Antibody variants against the UPF0751 protein DSY3086

A tryptophan sits on a helix of our target, the UPF0751 protein DSY3086 from Desulfitobacterium hafniense, with a histidine, a methionine and several charged side chains for company. Every structure and binding outcome we discuss is a computed prediction, and none comes from an experiment.

Here is the target: MKLAIIGGYNFERHSKSMGKLKNIELRFHDGVPKKNNKKVLENLIKDTDCVIIVQMVCSHSSMWDAKDVARKYNKKIYYSQAKGLASVLTMIEKEHGIRTA

And here is the starting antibody Fv: VH: QVQLQQSGPRLVRPSQTLSLTCAISGDSISNDDSLNSWIRQSPSRGLEWLGRTEYLTRWTNDYAVSVKSRITVNPDTSRNQFTLQLNSVTPEDTALYYCARVVRPSSDDDSRLDFYWGQGTLVTVSS VL: QSALTQPASVSGSPGQSITISCTGTSSDDGGLGNANWYQQHPDKAPKVLLYEVNKRPSGVSSRFSGSKSGNTASLTISGLQAEDQADYHCSSELIGVGDVFGGGTKLTVL

Co-folded model of the target and the binder:
Amino acid sequence: MKLAIIGGYNFERHSKSMGKLKNIELRFHDGVPKKNNKKVLENLIKDTDCVIIVQMVCSHSSMWDAKDVARKYNKKIYYSQAKGLASVLTMIEKEHGIRTA
Amino acid sequence: QVQLQQSGPRLVRPSQTLSLTCAISGDSISNDDSLNSWIRQSPSRGLEWLGRTEYLTRWTNDYAVSVKSRITVNPDTSRNQFTLQLNSVTPEDTALYYCARVVRPSSDDDSRLDFYWGQGTLVTVSS
Amino acid sequence: QSALTQPASVSGSPGQSITISCTGTSSDDGGLGNANWYQQHPDKAPKVLLYEVNKRPSGVSSRFSGSKSGNTASLTISGLQAEDQADYHCSSELIGVGDVFGGGTKLTVL
């Protein structure tokens, strides 16, 4: 399962300290706008199974663009107010009936 | 053509609730990709963001830590407006209050934002 | 105090370029990743000059430009004009963190 995680700022760095994840591949955008940000988000999202928008450390324009891109490619969108990546993964494990650790 | 018009009292007694209204014309408060905020300005603290409301699957709010225990920002979709309520005011809440709205008018590759501000309401808190 | 530090004042002569800095105190929460700049003339509401570090809203002159390096955002005003004399504020905005404003910078055009 491929997930795009948008926001949370440091979640990619945190993922490296969690050891190997099972049944899941993570792709990260830290929530801070980049040059050509919508194209960056499109390339990140178009080949994923679903999109998680983290409403903790995320710009509004990045959230809005991620939402539009996810809708364009018919991706499932989850909104999370979690402060940590582990909480996001717990939500996904419950939602999809999988174990990642 | 979008305009924000503020209304509310200019004098509030200590311990009471400060209530202000921001009416939106030329746009719907319910449109996607928009934010509705309250900001105040005083000589001692400068500009302070107080809070915002926005719609994303449901109405959600975000408030400044300094006022989070006393503030509510409410949308009113039937009147196309949003309100500020600040409870238990003191003279330190005396300030010029602004409402503001940010809108993304198009989701094209050139996603520019538009910014709108109300005219400002000077609120004095004194006995 | 404000979490964003700006110089209290700057000055320049007509036609020159000036730069106003805005420095955050921490990078762990995204800091100035989404920096905004506002111009405020006396007795007027603030006007957005720049958002997302360097984007100009419609109607803002290209004389106003922005950049970011590390934990410092910069506003540059080129071709300084008398009407540029105003207060300038920076802010940072990210969901879940809230908005934070700098203390403001008074620009004097000599």

HC and LC mark the binder's heavy and light chains, and residues without a prefix belong to the target. Numbering runs sequentially along each chain, without an antibody scheme.

At the start, HC D33, HC L35, HC R104 and HC L113 surround that tryptophan, W64. HC R104 also pairs with D65 and D68, while LC I95 lies along the loop around C58. This design is our first baseline, and each trial builds on the best design so far.

Trial 1 makes LC E52M and LC G96I. If these changes go ahead, the baseline probably remains the better predicted binder. In CDR-L2, the glutamate rests against P33 and hydrogen-bonds to S61, whereas methionine only grazes S61. Losing that polar partner may matter, but the isoleucine also adds bulk to CDR-L3, and the pose shifts.

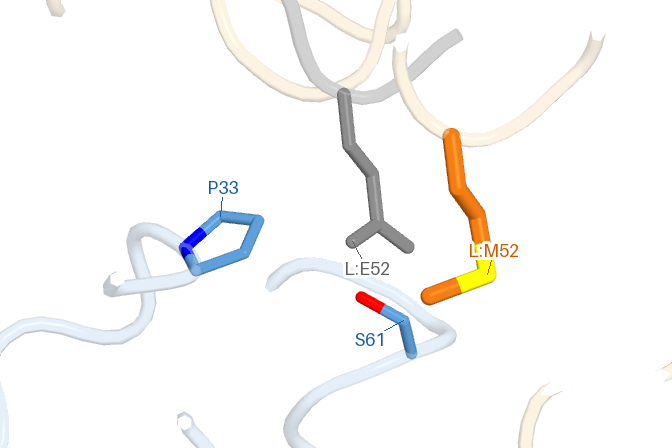
LC E52M is shown with the old side chain gray, the new one orange, and target residues P33 and S61 blue. Only one of the repeated predictions is pictured each time, with dashes for its possible hydrogen bonds; the text goes by what most predictions agree on, which may be fewer bonds.

Trial 2 combines HC D33Y, HC L113D, LC I95L and LC G96N. With these, the modelled hold on the target loosens sharply. No reliable placement emerges, so we can only reason from the old contacts. The changes remove a salt bridge to K67 and put a charge where leucine meets W64, either of which could be costly.

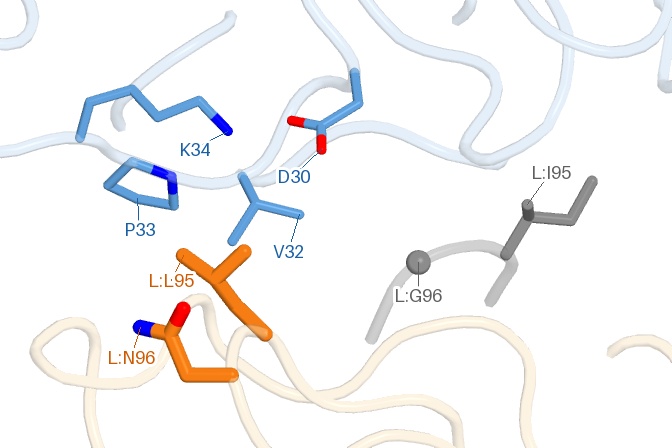
LC I95L and LC G96N appear near target V32 and P33, with the old binder overlaid on the new pose.

Trial 3 brings HC D33N and HC E54Y, and the predicted complex is tighter than the baseline's. In CDR-H1, asparagine replaces the K67 salt bridge with a hydrogen bond, plausibly easing repulsion from D68. In CDR-H2, tyrosine trades a hydrogen bond to H60 for packing against M63. The pose shifts, and HC D32 engages W64 and K67. We carry both changes forward, unable to divide the credit.

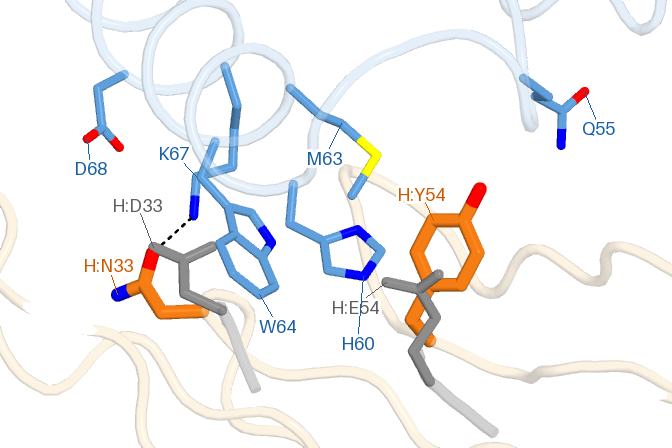
HC D33N and HC E54Y are shown with target H60, M63, K67 and D68.

Trial 4, the mutant with HC T57P and HC R58T, is classed as reducing predicted affinity. Both positions face Y79 on a target strand. Proline touches the ring but cannot supply threonine's hydrogen bond, and the arginine's packing disappears. A poorer grip on Y79 is a reasonable explanation.

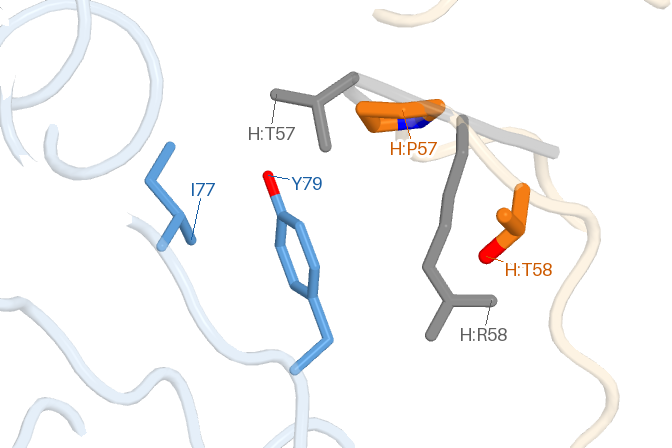
HC T57P and HC R58T are shown beside target I77 and Y79.

Trial 5 makes HC T60S, HC D108G, LC G30R and LC G33N. If we accept them, we expect a weaker binder than the baseline. The serine bonds to Q55, and both new LC side chains reach V32. Yet backbone hydrogen bonds from HC D32 to W64 and HC L56 to Y79 vanish, perhaps outweighing those gains.

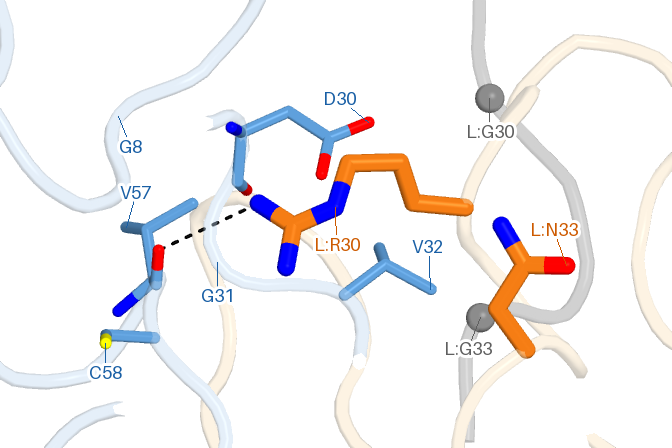
LC G30R and LC G33N appear near target D30, V32 and V57, with the old binder overlaid on the new pose.

Trial 6 combines HC D32E, HC S34A, HC T57E and LC G33N. With these, the computed hold tightens. HC E32 keeps the salt bridge to R71 while letting go of K67, and HC E57 also pairs with R71 while leaning on Y79. LC N33 settles against Y9, and HC A34, like the serine, only skims W64. Charge pairing and packing may both contribute, and all four changes join the baseline.

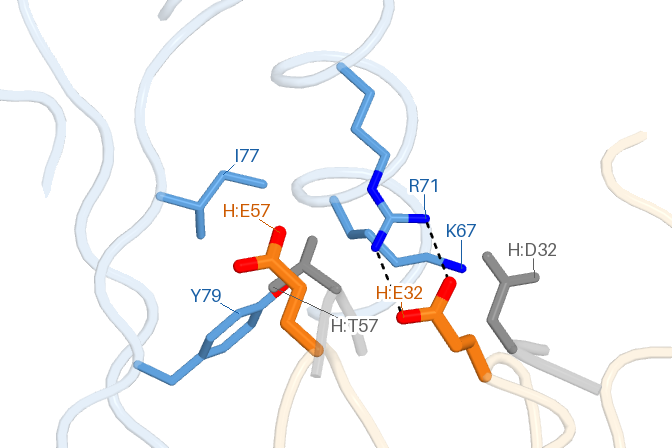
HC D32E and HC T57E are shown with target K67, R71 and Y79.

Trial 7 brings HC L56V, HC E57Y, HC R104L and LC E52T. The predicted complex is far looser than the baseline's, with no trustworthy pose. The replaced residues provide packing on M63, salt bridges to R71, D65 and D68, and hydrogen bonds to S61. We cannot tell which loss matters most.

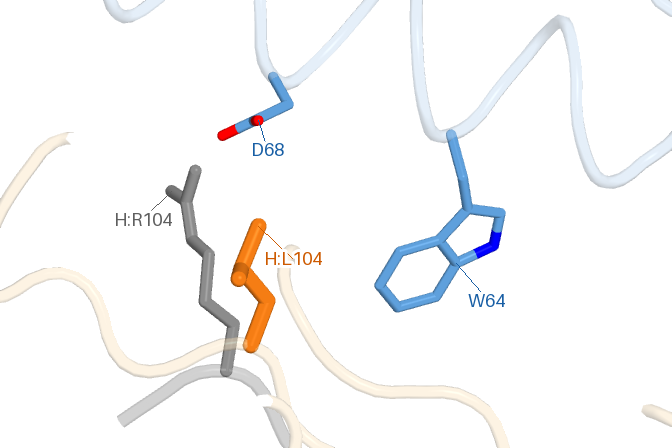
HC R104L appears near target W64 and D68, with the old binder overlaid on the new pose.

Trial 8, with HC E32D, HC E57P, HC T60N and LC N34S, is classed as probably lowering predicted affinity. The aspartate regains K67, but proline gives up R71, the asparagine bonds to Q81 in place of Q55, and LC S34 loses Y9 and S59. The pose shifts too, which obscures the cause.

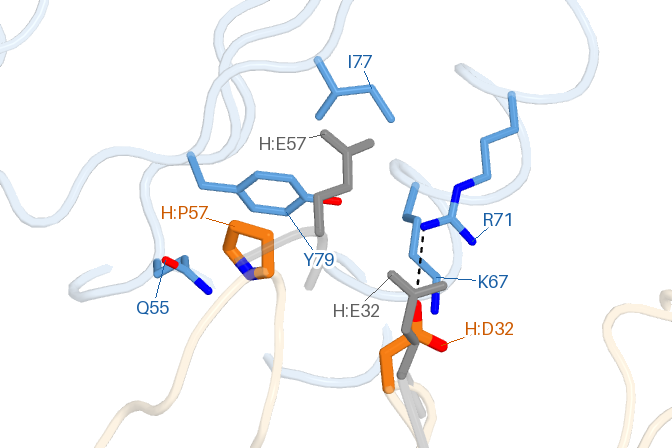
HC E32D and HC E57P are shown with target K67, R71 and Y79.

Trial 9 makes HC A34S and LC N34D. If these go ahead, the baseline is expected to be roughly matched, so it stays. The serine still just brushes W64, the aspartate loses Y9 and S59, and HC E57 parts from R71. Those contacts seem dispensable, or else new packing on K67 and H60 compensates.

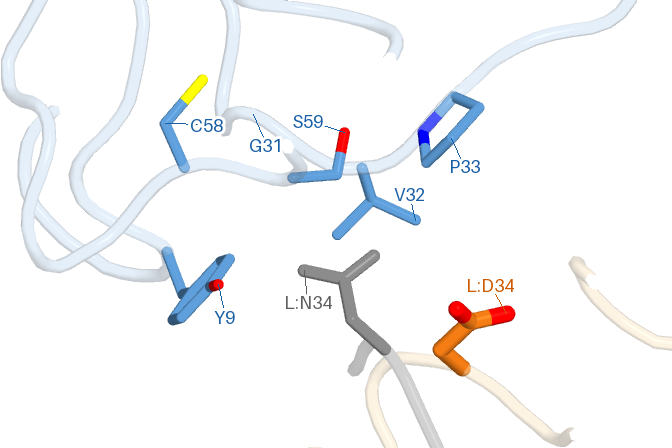
LC N34D is shown with target Y9, P33 and S59.

Trial 10 combines HC T60A, LC Y51L, LC K55M and LC E93F. With these, the modelled hold loosens. Phenylalanine in CDR-L3 swaps a hydrogen bond to Y9 for packing on V32, C58 and S59, alanine gives up the bond to Q55, and the other two lose only glancing contacts. In the shifted pose, the added packing apparently fails to repay the polar losses.

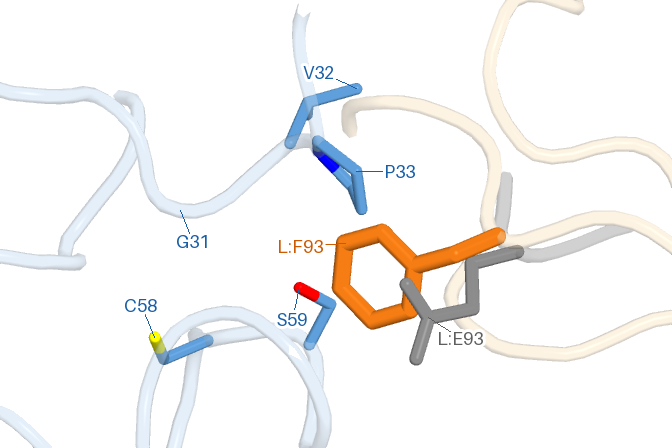
LC E93F appears near target V32, C58 and S59, with the old binder overlaid on the new pose.

Trial 11 brings HC N33H, HC Y54H, HC V102Y and HC R104F. The computed complex is much looser than the baseline's, and the antibody docks differently. HC H33 meets W64 instead of K67, HC H54 loses Q55 and M63, and HC Y102 finds no lasting partner. HC F104 lies against H60 and has no charge to offer D65 and D68, which may help unseat the binder.

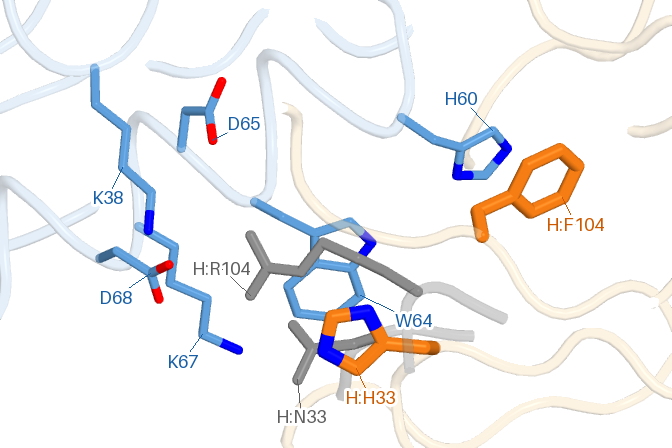
HC R104F and HC N33H are shown with target H60, W64, D65, K67 and D68.

Trial 12, the mutant with HC A34S and HC S107Y, is classed as about neutral for predicted affinity. The tyrosine in CDR-H3 keeps a backbone hydrogen bond to K38 and adds packing on K38 and D68. Elsewhere, contacts with H60 and R71 lapse, possibly cancelling the gain. We keep the baseline.

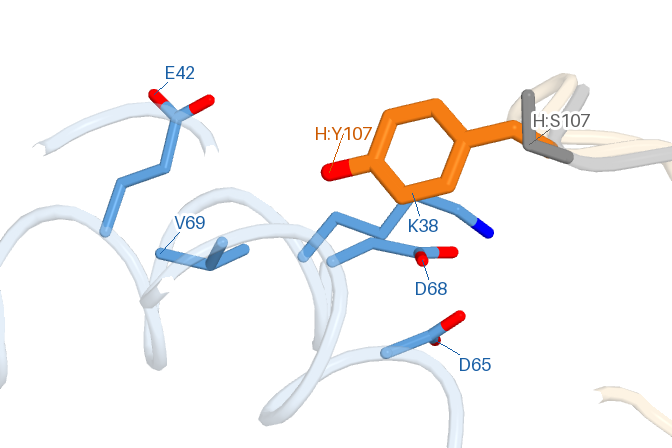
HC S107Y is shown with target K38, D65 and D68.

Trial 13 makes HC R58T, HC T60S, HC P105H and LC L94I. If these go ahead, the baseline is predicted to be slightly outperformed. Only the serine contacts the target steadily, bonding to Q81 as well as Q55. The pose shifts, HC Y54 moves from M63 to H60, and HC S106 reaches K38, so the benefit may be indirect. We carry all four forward.

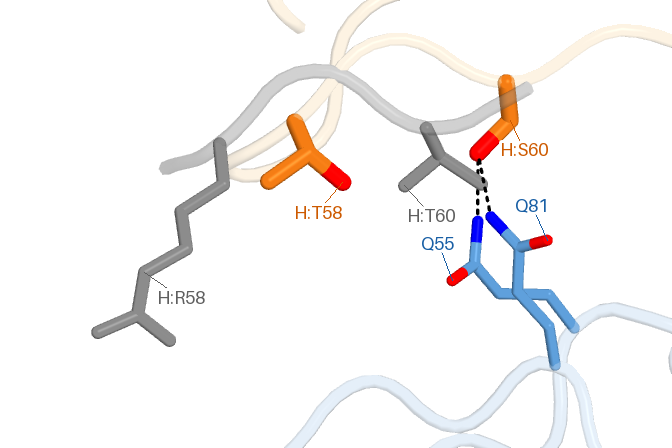
HC T60S and HC R58T are shown with target Q55 and Q81.

Trial 14 pairs HC W59H with HC R104K. With these, the modelled hold is essentially unchanged, and the baseline stands. Neither residue at HC 59 engages the target. Lysine still lies against W64 and pairs with D68, adding D65, which suggests that either long, positive side chain can serve here.

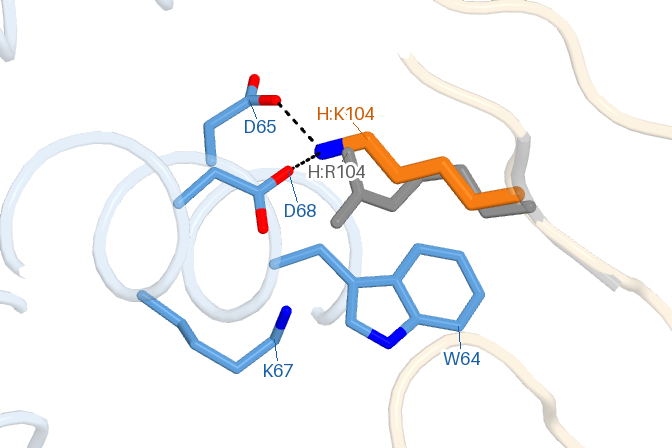
HC R104K is shown with target W64, D65, K67 and D68.

Trial 15 brings HC S107D, HC L113Y, LC D29E and LC G31I. The predicted complex is likely no different in strength from the baseline's. The tyrosine meets W64 more fully than leucine, HC D107 makes a backbone hydrogen bond to K38, and neither new LC residue holds a contact. These additions bring no evident benefit, and we keep none.

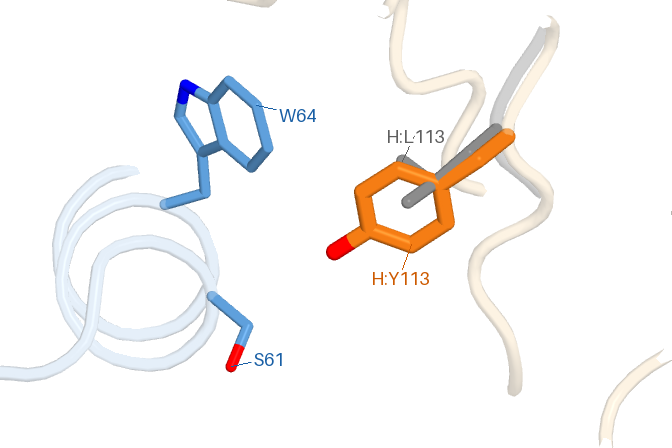
HC L113Y is shown with target S61 and W64.

The best design overall comes from trial 13 and includes the changes from trials 3 and 6. It is predicted to bind far better than the start, with a confidently modelled interface.

Here is its sequence: VH: QVQLQQSGPRLVRPSQTLSLTCAISGDSISNENALNSWIRQSPSRGLEWLGRTYYLETWSNDYAVSVKSRITVNPDTSRNQFTLQLNSVTPEDTALYYCARVVRHSSDDDSRLDFYWGQGTLVTVSS VL: QSALTQPASVSGSPGQSITISCTGTSSDDGGLNNANWYQQHPDKAPKVLLYEVNKRPSGVSSRFSGSKSGNTASLTISGLQAEDQADYHCSSEIIGVGDVFGGGTKLTVL

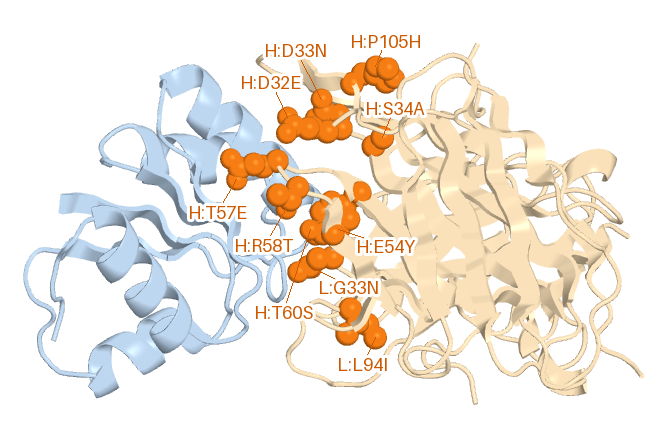
The whole final complex has the target pale blue, the binder pale orange, and side chains that differ from the start as orange spheres.

So what does this target want? Because the changes come in groups, our answers for single positions are inferences. Along the helix, the predictions favor leucine at HC 35 against H60 and W64, and arginine or lysine at HC 104 to cover W64 and pair with D68. They favor a neutral hydrogen-bonding residue at HC 33 for K67, and an acid at HC 32 for R71.

Toward the strands, they favor tyrosine at HC 54 for Q55 and H60, leucine at HC 56 against M63 and Y79, glutamate at HC 57 beside Y79, and a small hydroxyl side chain at HC 60 for Q55 and Q81. The hydrophobic LC I95 covers the loop from V57 to S59, with polar LC N33 and LC E93 meeting P33 and S59.

The predictions disfavor combinations that remove the charge at HC 104, put proline at HC 57 or an acid at HC 113, or replace the glutamates at LC 52 and LC 93. Above all, they favor preserving the packing and charge pairing around W64 over simply adding contacts at the edges.